The starting design is an 85-residue minibinder that sets its first helix, a loop and two strands against a loop-rich surface of Legionella glutathione peroxidase. All structures and binding effects here are inferred by computation, not observed in experiments.

Target: MNSKLQKTQQSSIYDVPVDTMDGGRTNLKAYEGKVMLLVNVASRCGFTSQYKELEAMHQEYREEGLAILGFPCNQFAQQEPGTDAEIKEFAESCYRVSFPLFAKIDVKGKNQAPLYAFIKKHIKRRPFKFIPWNFSKILVDPKGNVLKQYLPITSFKKIRKDIEKLLNSI

Starting binder: MKTLTYNYEVPSDWKDPEKDQREALIILFNVLERYIEENNIEAVESLDNYLGYDPEKKTITLEYEFEDEDGDIYSFELTLKKVKQ

Predicted structure:
Amino acid sequence: MNSKLQKTQQSSIYDVPVDTMDGGRTNLKAYEGKVMLLVNVASRCGFTSQYKELEAMHQEYREEGLAILGFPCNQFAQQEPGTDAEIKEFAESCYRVSFPLFAKIDVKGKNQAPLYAFIKKHIKRRPFKFIPWNFSKILVDPKGNVLKQYLPITSFKKIRKDIEKLLNSI
Amino acid sequence: MKTLTYNYEVPSDWKDPEKDQREALIILFNVLERYIEENNIEAVESLDNYLGYDPEKKTITLEYEFEDEDGDIYSFELTLKKVKQ
């Protein structure tokens, strides 16, 4: 028998299936080696103007290795009721969003998307052990480790500082 | 079930629903974070939530429930009412 232990492929964040807005399915392997900021988003929230700052961060850091990934979610006050096409059109036309948006998902409850089930199991720091509202952010390092959750109210200055530290260490 | 009520006076020119919602959400999450910290709660699940605007009463209501690791359910309600003077 071959004594070489082949490492059993454990689910990594890069292997988790995610659905695309065109009805397809993919994973996050294309983002391996990048810092990822995962954001559950909504078009009708008091925080929706955060799309502007997120797009600014995307433009500022994308060539340094930041990937911002948006995941529409209707579970908080039903503030994302539209179709994936309507969600994309709103984000692009009103906020000029150019970072990827994925298909609408659940981030809590029994039908939570595999990605957010993974995040919940691997959050190393809190304020909460769940996704509390729209525009919560999850920081993932270039090796795929879930590092932090940010509340919707966490300042972008703090988030930018954490991201810059990770980008400088690539 | 635990309920907290928070009243807040806002300027009479409150005409921007997105801004009004943002202000209410900021208050809610500051209160939740403080309450969880001060009471050493292990908050593990978000449950029901609600946001509604009543234009006749000029109020915004947020309701938020979460569950701790012992299965206790906490319910918060925040109502912001636009008042004059």

The binder's helix runs across target Gly46, Phe47 and Trp133, while its loop meets target Lys129 and its strands reach target Phe76, Phe130 and Trp133. Every substitution is made in the working design, meaning the best binder so far.

## Design 1: Glu45 and Asn49

Binder Glu45 forms a salt bridge with target Lys120; binder Asn49 hydrogen-bonds to the target backbone at Gln75 and Ala77 and touches target Phe76 and Trp133. What follows from p.Glu45Asp with p.Asn49Gly?

Prediction: Affinity falls sharply, and no reliable pose emerges. Losing the asparagine's hydrogen bonds is a plausible cause, but this pair alone cannot show that.

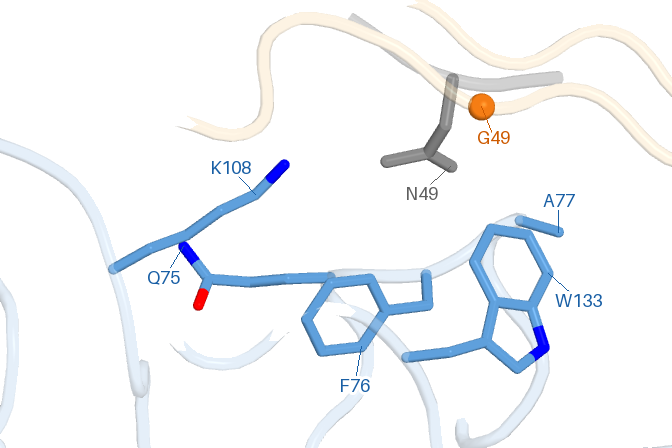
Binder p.Asn49Gly, with the old residue gray and the new orange, beside target Gln75, Phe76, Ala77 and Trp133 in blue. Only one of the repeated predictions is pictured each time, with dashes for its possible hydrogen bonds; the text counts only contacts that most of the models share.

## Design 2: Glu45

What does p.Glu45Asp do alone, shortening the partner of target Lys120?

Prediction: Affinity holds steady, and the working design stays. Aspartate only grazes target Lys120 and Phe130, so the salt bridge seems dispensable, implicating p.Asn49Gly in the previous loss.

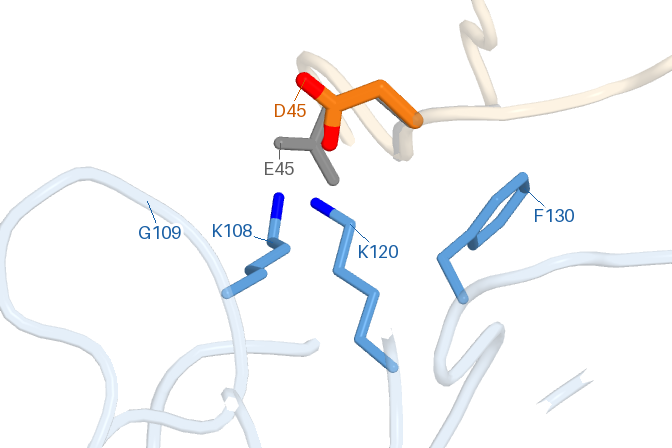
Binder p.Glu45Asp near target Lys120 and Phe130.

## Design 3: Leu47

Binder Leu47 hydrogen-bonds through its backbone to target Lys108. How does p.Leu47Arg fare?

Prediction: The substitution is expected to be harmless, but is not adopted. The bond persists, presumably because it does not involve the binder side chain.

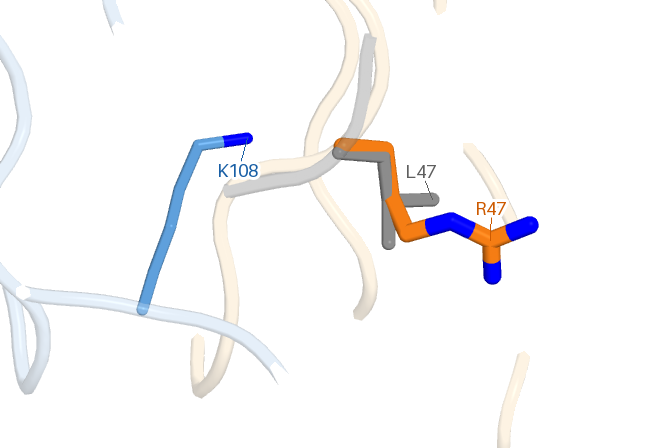
Binder p.Leu47Arg beside target Lys108.

## Design 4: Phe29 and Ser46

Binder Phe29 rests on target Pro132 and Trp133, and binder Ser46 on target Lys108 and Phe130. What happens with p.Phe29Met and p.Ser46Asp?

Prediction: Affinity is far lower, and the binder cannot be placed with confidence. Removing a flat ring or setting a charge beside target Phe130 could each be responsible.

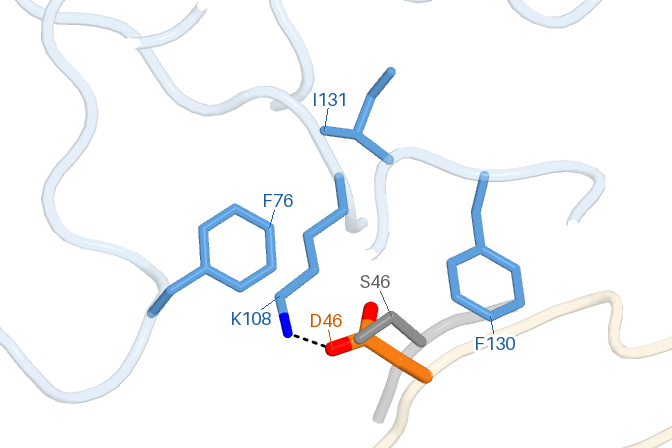
Binder p.Ser46Asp near target Phe76, Lys108 and Phe130.

## Design 5: Arg22

Binder Arg22 lies against target Gly46 and Phe47, hydrogen-bonding to that glycine's backbone. What does a ring do here, in p.Arg22Phe?

Prediction: Affinity falls steeply. The ring touches target Phe47 but cannot supply the hydrogen bond, a loss that may outweigh new contacts elsewhere with target Phe128 and Phe130.

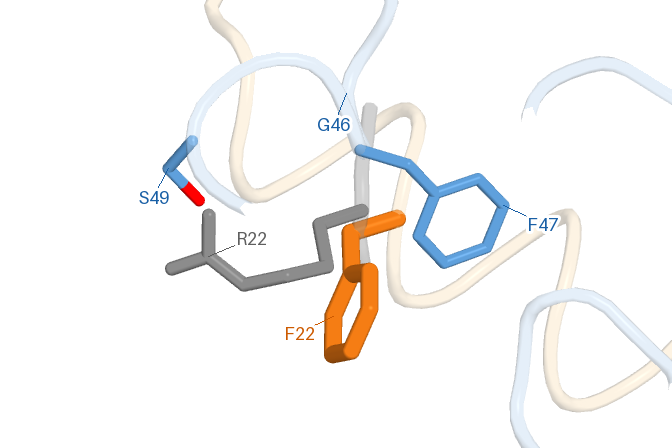
Binder p.Arg22Phe beside target Gly46 and Phe47.

## Design 6: Arg22 and Leu62

Suppose p.Arg22Glu reverses the charge beside target Gly46 and Phe47, while p.Leu62Met alters a contact with target Trp133. What results?

Prediction: The pair is expected to be very harmful. Methionine still meets target Trp133, while glutamate retains only target Phe47. The missing backbone bond is again a suspect, though neither substitution is isolated.

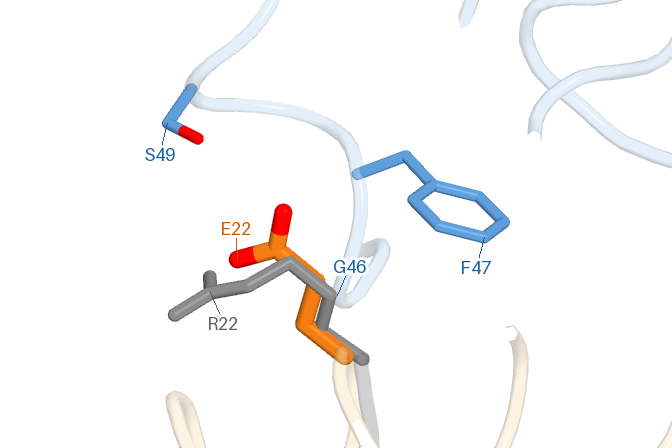
Binder p.Arg22Glu beside target Gly46 and Phe47.

## Design 7: Arg22

And if p.Arg22Asp alone replaces the arginine bonded to target Gly46?

Prediction: Affinity is much lower. Aspartate touches target Gly46 and Phe47 without the hydrogen bond. None of these replacement side chains can ordinarily donate to a backbone carbonyl as arginine can, which suggests a common cause.

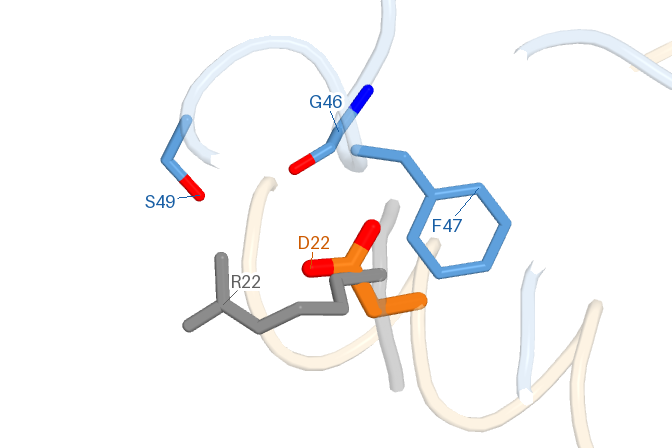
Binder p.Arg22Asp beside target Gly46 and Phe47.

## Design 8: Ile36 and Ser46

Binder Ile36 touches target Phe128, and binder Ser46 touches target Lys108 and Phe130. What comes of p.Ile36Phe with p.Ser46Tyr?

Prediction: Affinity is essentially unchanged, so neither is kept. Phenylalanine additionally reaches target Pro127 and tyrosine target Phe76, but binder Leu47 loses its bond to target Lys108. Gains and losses may cancel.

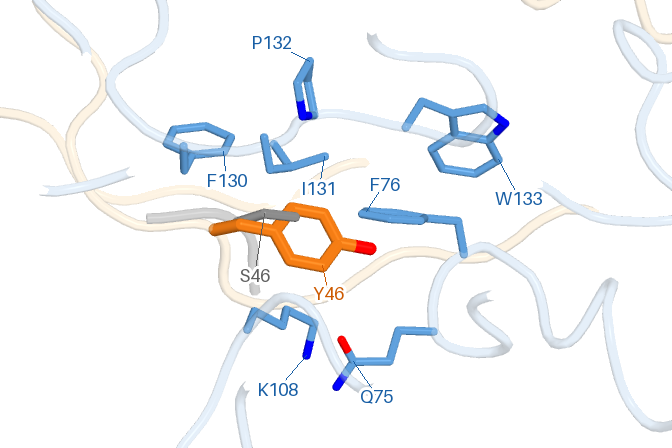
Binder p.Ser46Tyr near target Phe76, Lys108 and Phe130.

## Design 9: Ile36

How does p.Ile36Phe behave by itself, where isoleucine meets target Phe128?

Prediction: It is expected to be harmless, and the working design stands. The ring keeps that contact; elsewhere, binder Phe29 gains target Pro152, and binder Ala43 loses its backbone bond to target Lys129. Extra bulk apparently offers no net benefit.

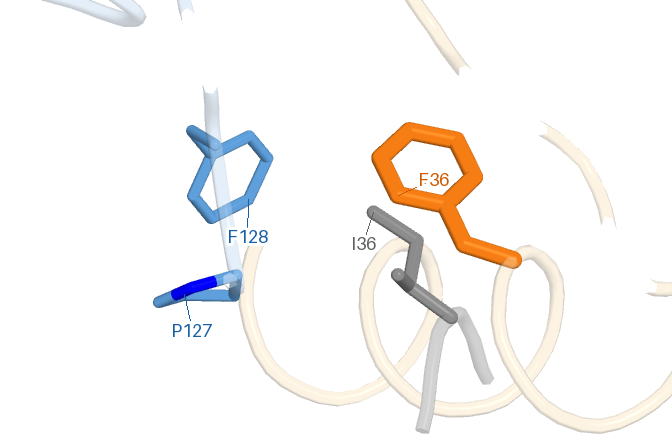
Binder p.Ile36Phe beside target Pro127 and Phe128.

## Design 10: Glu45

What if p.Glu45Trp puts a large ring system in place of the glutamate paired with target Lys120?

Prediction: Affinity falls a long way. Tryptophan merely brushes target Phe130. Since aspartate gives up the salt bridge without penalty, the contacts do not explain this result.

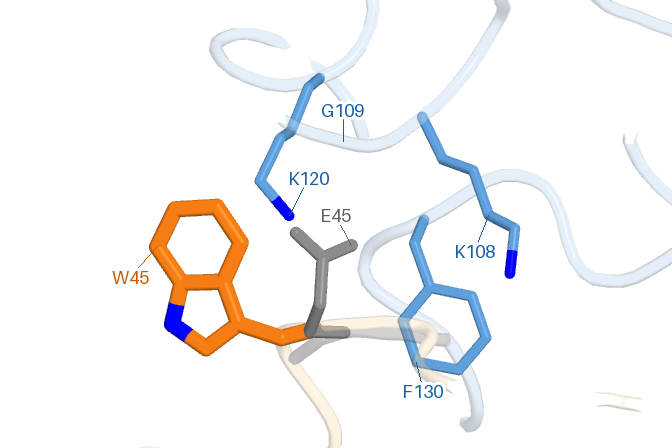
Binder p.Glu45Trp near target Lys120 and Phe130.

## Design 11: Gln21

Binder Gln21 hydrogen-bonds to target Gln79. What does exchanging its amide for a carboxylate, p.Gln21Glu, do?

Prediction: Affinity rises, and this becomes the working design. Glutamate keeps the bond and also settles against target Gly46, hydrogen-bonding to its backbone. A carboxylate is a good acceptor for a backbone NH, which may explain the gain.

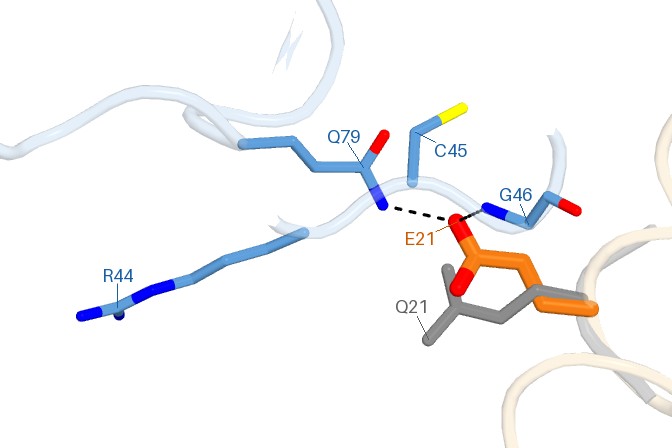
Binder p.Gln21Glu near target Gly46 and Gln79.

## Design 12: Glu21 and Leu47

Binder Glu21 now bonds to target Gly46 and Gln79, and the backbone of binder Leu47 to target Lys108. What about p.Glu21Asp with p.Leu47Phe?

Prediction: Affinity is lower, so the pair is dropped. These hydrogen bonds survive, but aspartate no longer sits snugly against target Gly46. Its shorter reach may matter, although the phenylalanine could contribute.

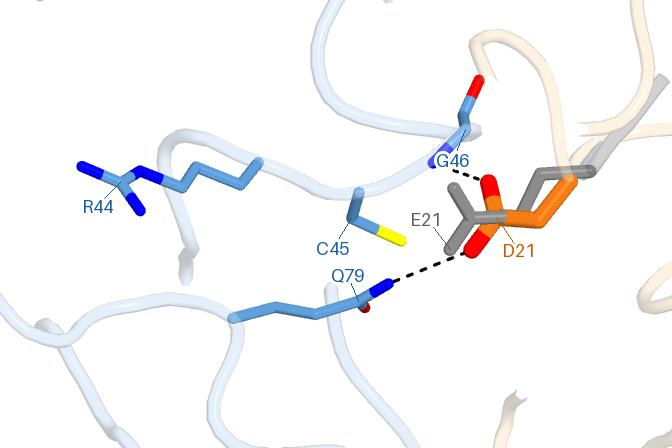
Binder p.Glu21Asp near target Gly46 and Gln79.

## Design 13: Phe29 and Glu45

Binder Phe29 covers target Pro132 and Trp133, while binder Glu45 pairs with target Lys120. Where do p.Phe29Asp and p.Glu45Ile lead?

Prediction: Affinity falls greatly, leaving no dependable model of the complex. Burying a charge against nonpolar rings is probably costly, but the isoleucine cannot be cleared of blame.

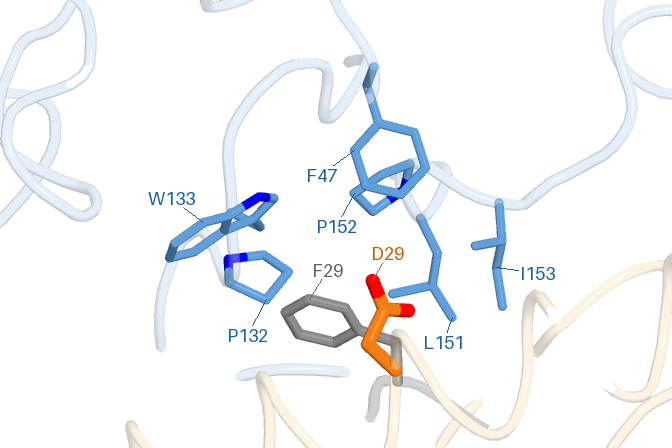
Binder p.Phe29Asp near target Pro132, Trp133 and Ile153.

## Design 14: Asn49

Binder Asn49 bonds to the target backbone at Gln75 and Ala77, next to target Phe76 and Trp133. How does p.Asn49Tyr fare among these aromatic neighbours?

Prediction: It is expected to be severely harmful, and no convincing bound arrangement appears. With the glycine result, this suggests that the site needs a compact amide's size and bonding geometry.

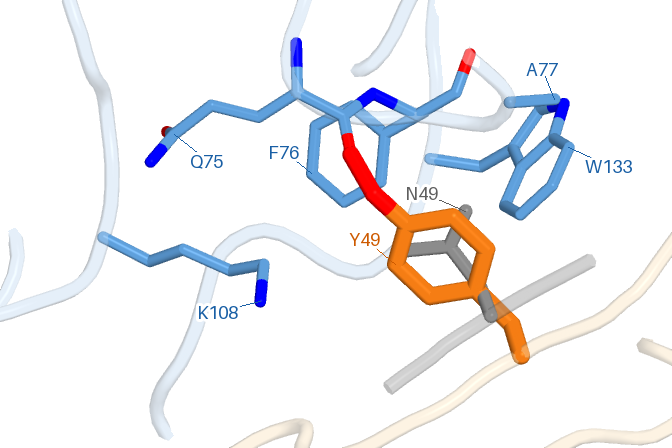
Binder p.Asn49Tyr near target Gln75, Phe76, Ala77 and Trp133.

## Design 15: Ala43 and Ser46

Binder Ala43 shares a backbone hydrogen bond with target Lys129 and touches target Phe130; binder Ser46 meets target Lys108 and Phe130. What do p.Ala43Pro and p.Ser46Leu do together?

Prediction: The pair is expected to be helpful, and both join the working design. Each keeps its contacts, with proline adding target Phe128 and leucine target Phe76, although binder Glu45 loses its salt bridge and binder Leu47 its hydrogen bond. Better nonpolar fit or a stiffer loop may be responsible, but neither substitution can be credited alone.

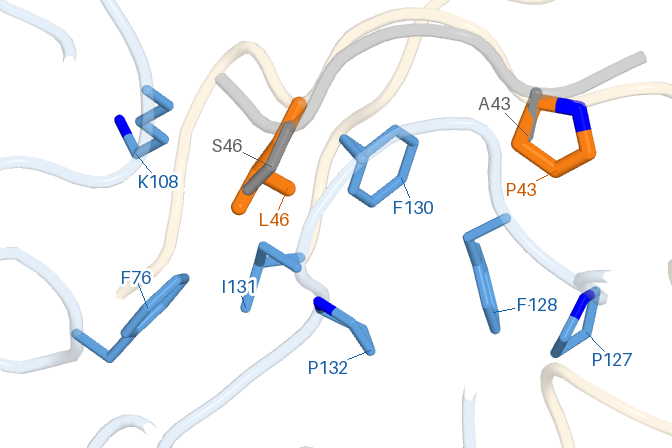
Binder p.Ala43Pro and p.Ser46Leu near target Phe76, Phe128 and Phe130.

## Design 16: Glu42

Binder Glu42 forms a salt bridge with target Lys129. What happens when p.Glu42Val removes the charge?

Prediction: Affinity stays about level, and glutamate is retained. Valine leans against the same lysine. The bridge may contribute little, as is common where water competes for the charges.

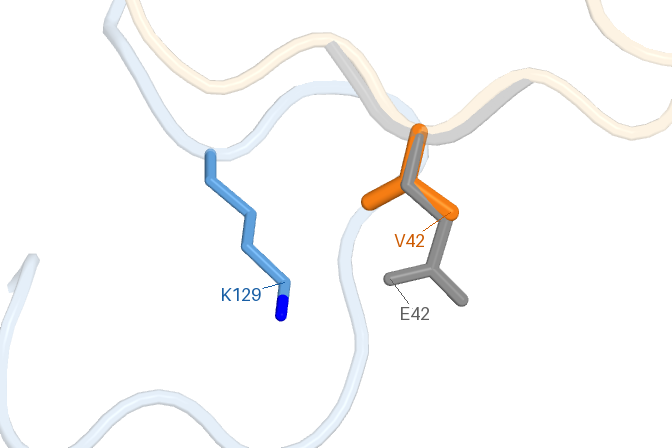
Binder p.Glu42Val beside target Lys129.

## Design 17: Ile26 and Phe29

Binder Ile26 contacts target Phe47 and Ile153; binder Phe29 now contacts target Pro132, Trp133 and Ile153. What is the effect of p.Ile26Val with p.Phe29Gly?

Prediction: Affinity is far lower, with no trustworthy pose. Both remove nonpolar surface, and glycine can also loosen a helix, so either could undermine the fit.

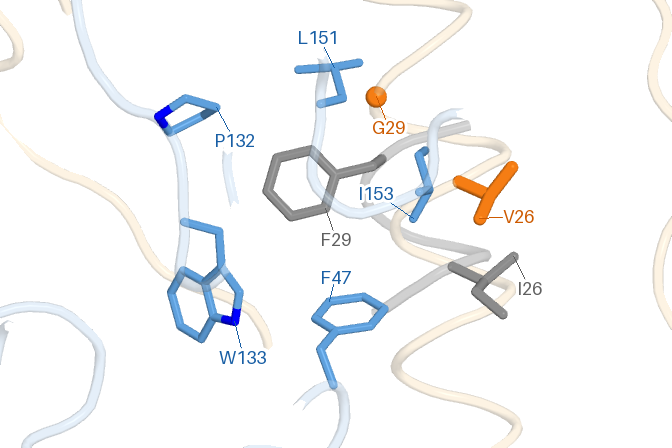
Binder p.Ile26Val and p.Phe29Gly near target Phe47, Trp133 and Ile153.

## Design 18: Phe29 and Tyr64

Binder Phe29 lies on target Pro132, Trp133 and Ile153; binder Tyr64 touches that tryptophan and hydrogen-bonds to that proline's backbone. What follows from p.Phe29Gln with p.Tyr64Trp?

Prediction: Affinity falls heavily. Glutamine meets only target Leu151 and Ile153, while the new tryptophan keeps target Trp133 but lacks the backbone bond. Either loss could account for the fall.

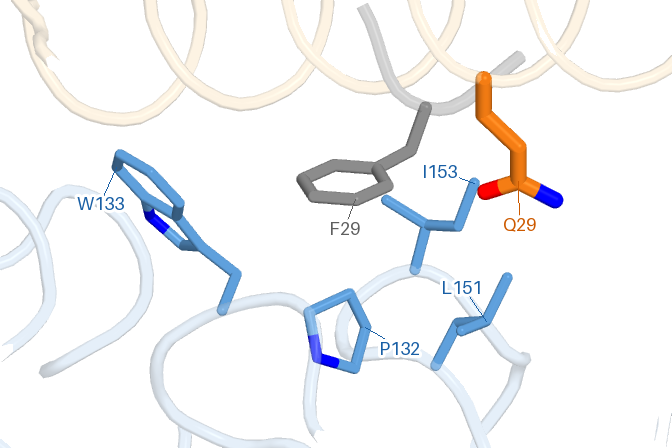
Binder p.Phe29Gln near target Pro132, Trp133, Leu151 and Ile153.

## What the target wants

The best design overall carries p.Gln21Glu, p.Ala43Pro and p.Ser46Leu. Its interface is confidently modelled, and its predicted affinity is far higher than the starting design's.

Final binder: MKTLTYNYEVPSDWKDPEKDEREALIILFNVLERYIEENNIEPVELLDNYLGYDPEKKTITLEYEFEDEDGDIYSFELTLKKVKQ

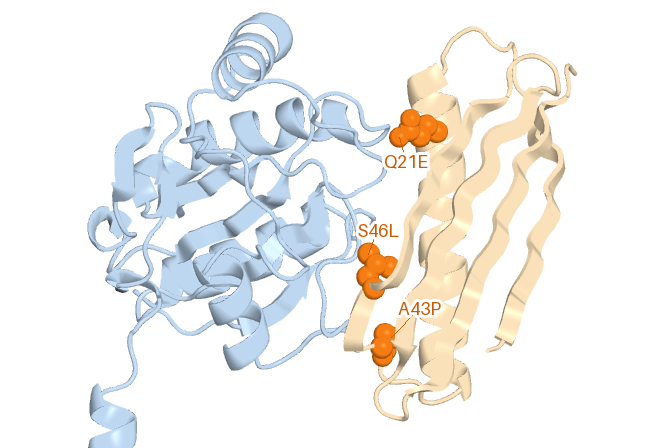
The final complex, with the target pale blue, the binder pale orange and the substituted side chains as orange spheres.

The predictions favor polar side chains that fit the target's backbone: an acceptor at binder Glu21 and a long donor at binder Arg22, both for target Gly46, and a compact amide at binder Asn49 for target Gln75 and Ala77.

They also favor nonpolar cover for the target's rings, though this evidence comes from paired substitutions. Binder Phe29 and Tyr64 suit target Pro132 and Trp133, while binder Pro43 and Leu46 together suit target Phe76, Phe128 and Phe130. Binder Leu25 and Ile26 cover target Phe47, but neither is varied alone.

The salt bridges from binder positions 42 and 45 appear dispensable, and phenylalanine at 36 or arginine at 47 makes little difference. The predictions argue against replacing binder Arg22 or Asn49, and against tryptophan at binder position 45. Every design lacking binder Phe29 also has much lower predicted affinity, so that ring is best kept.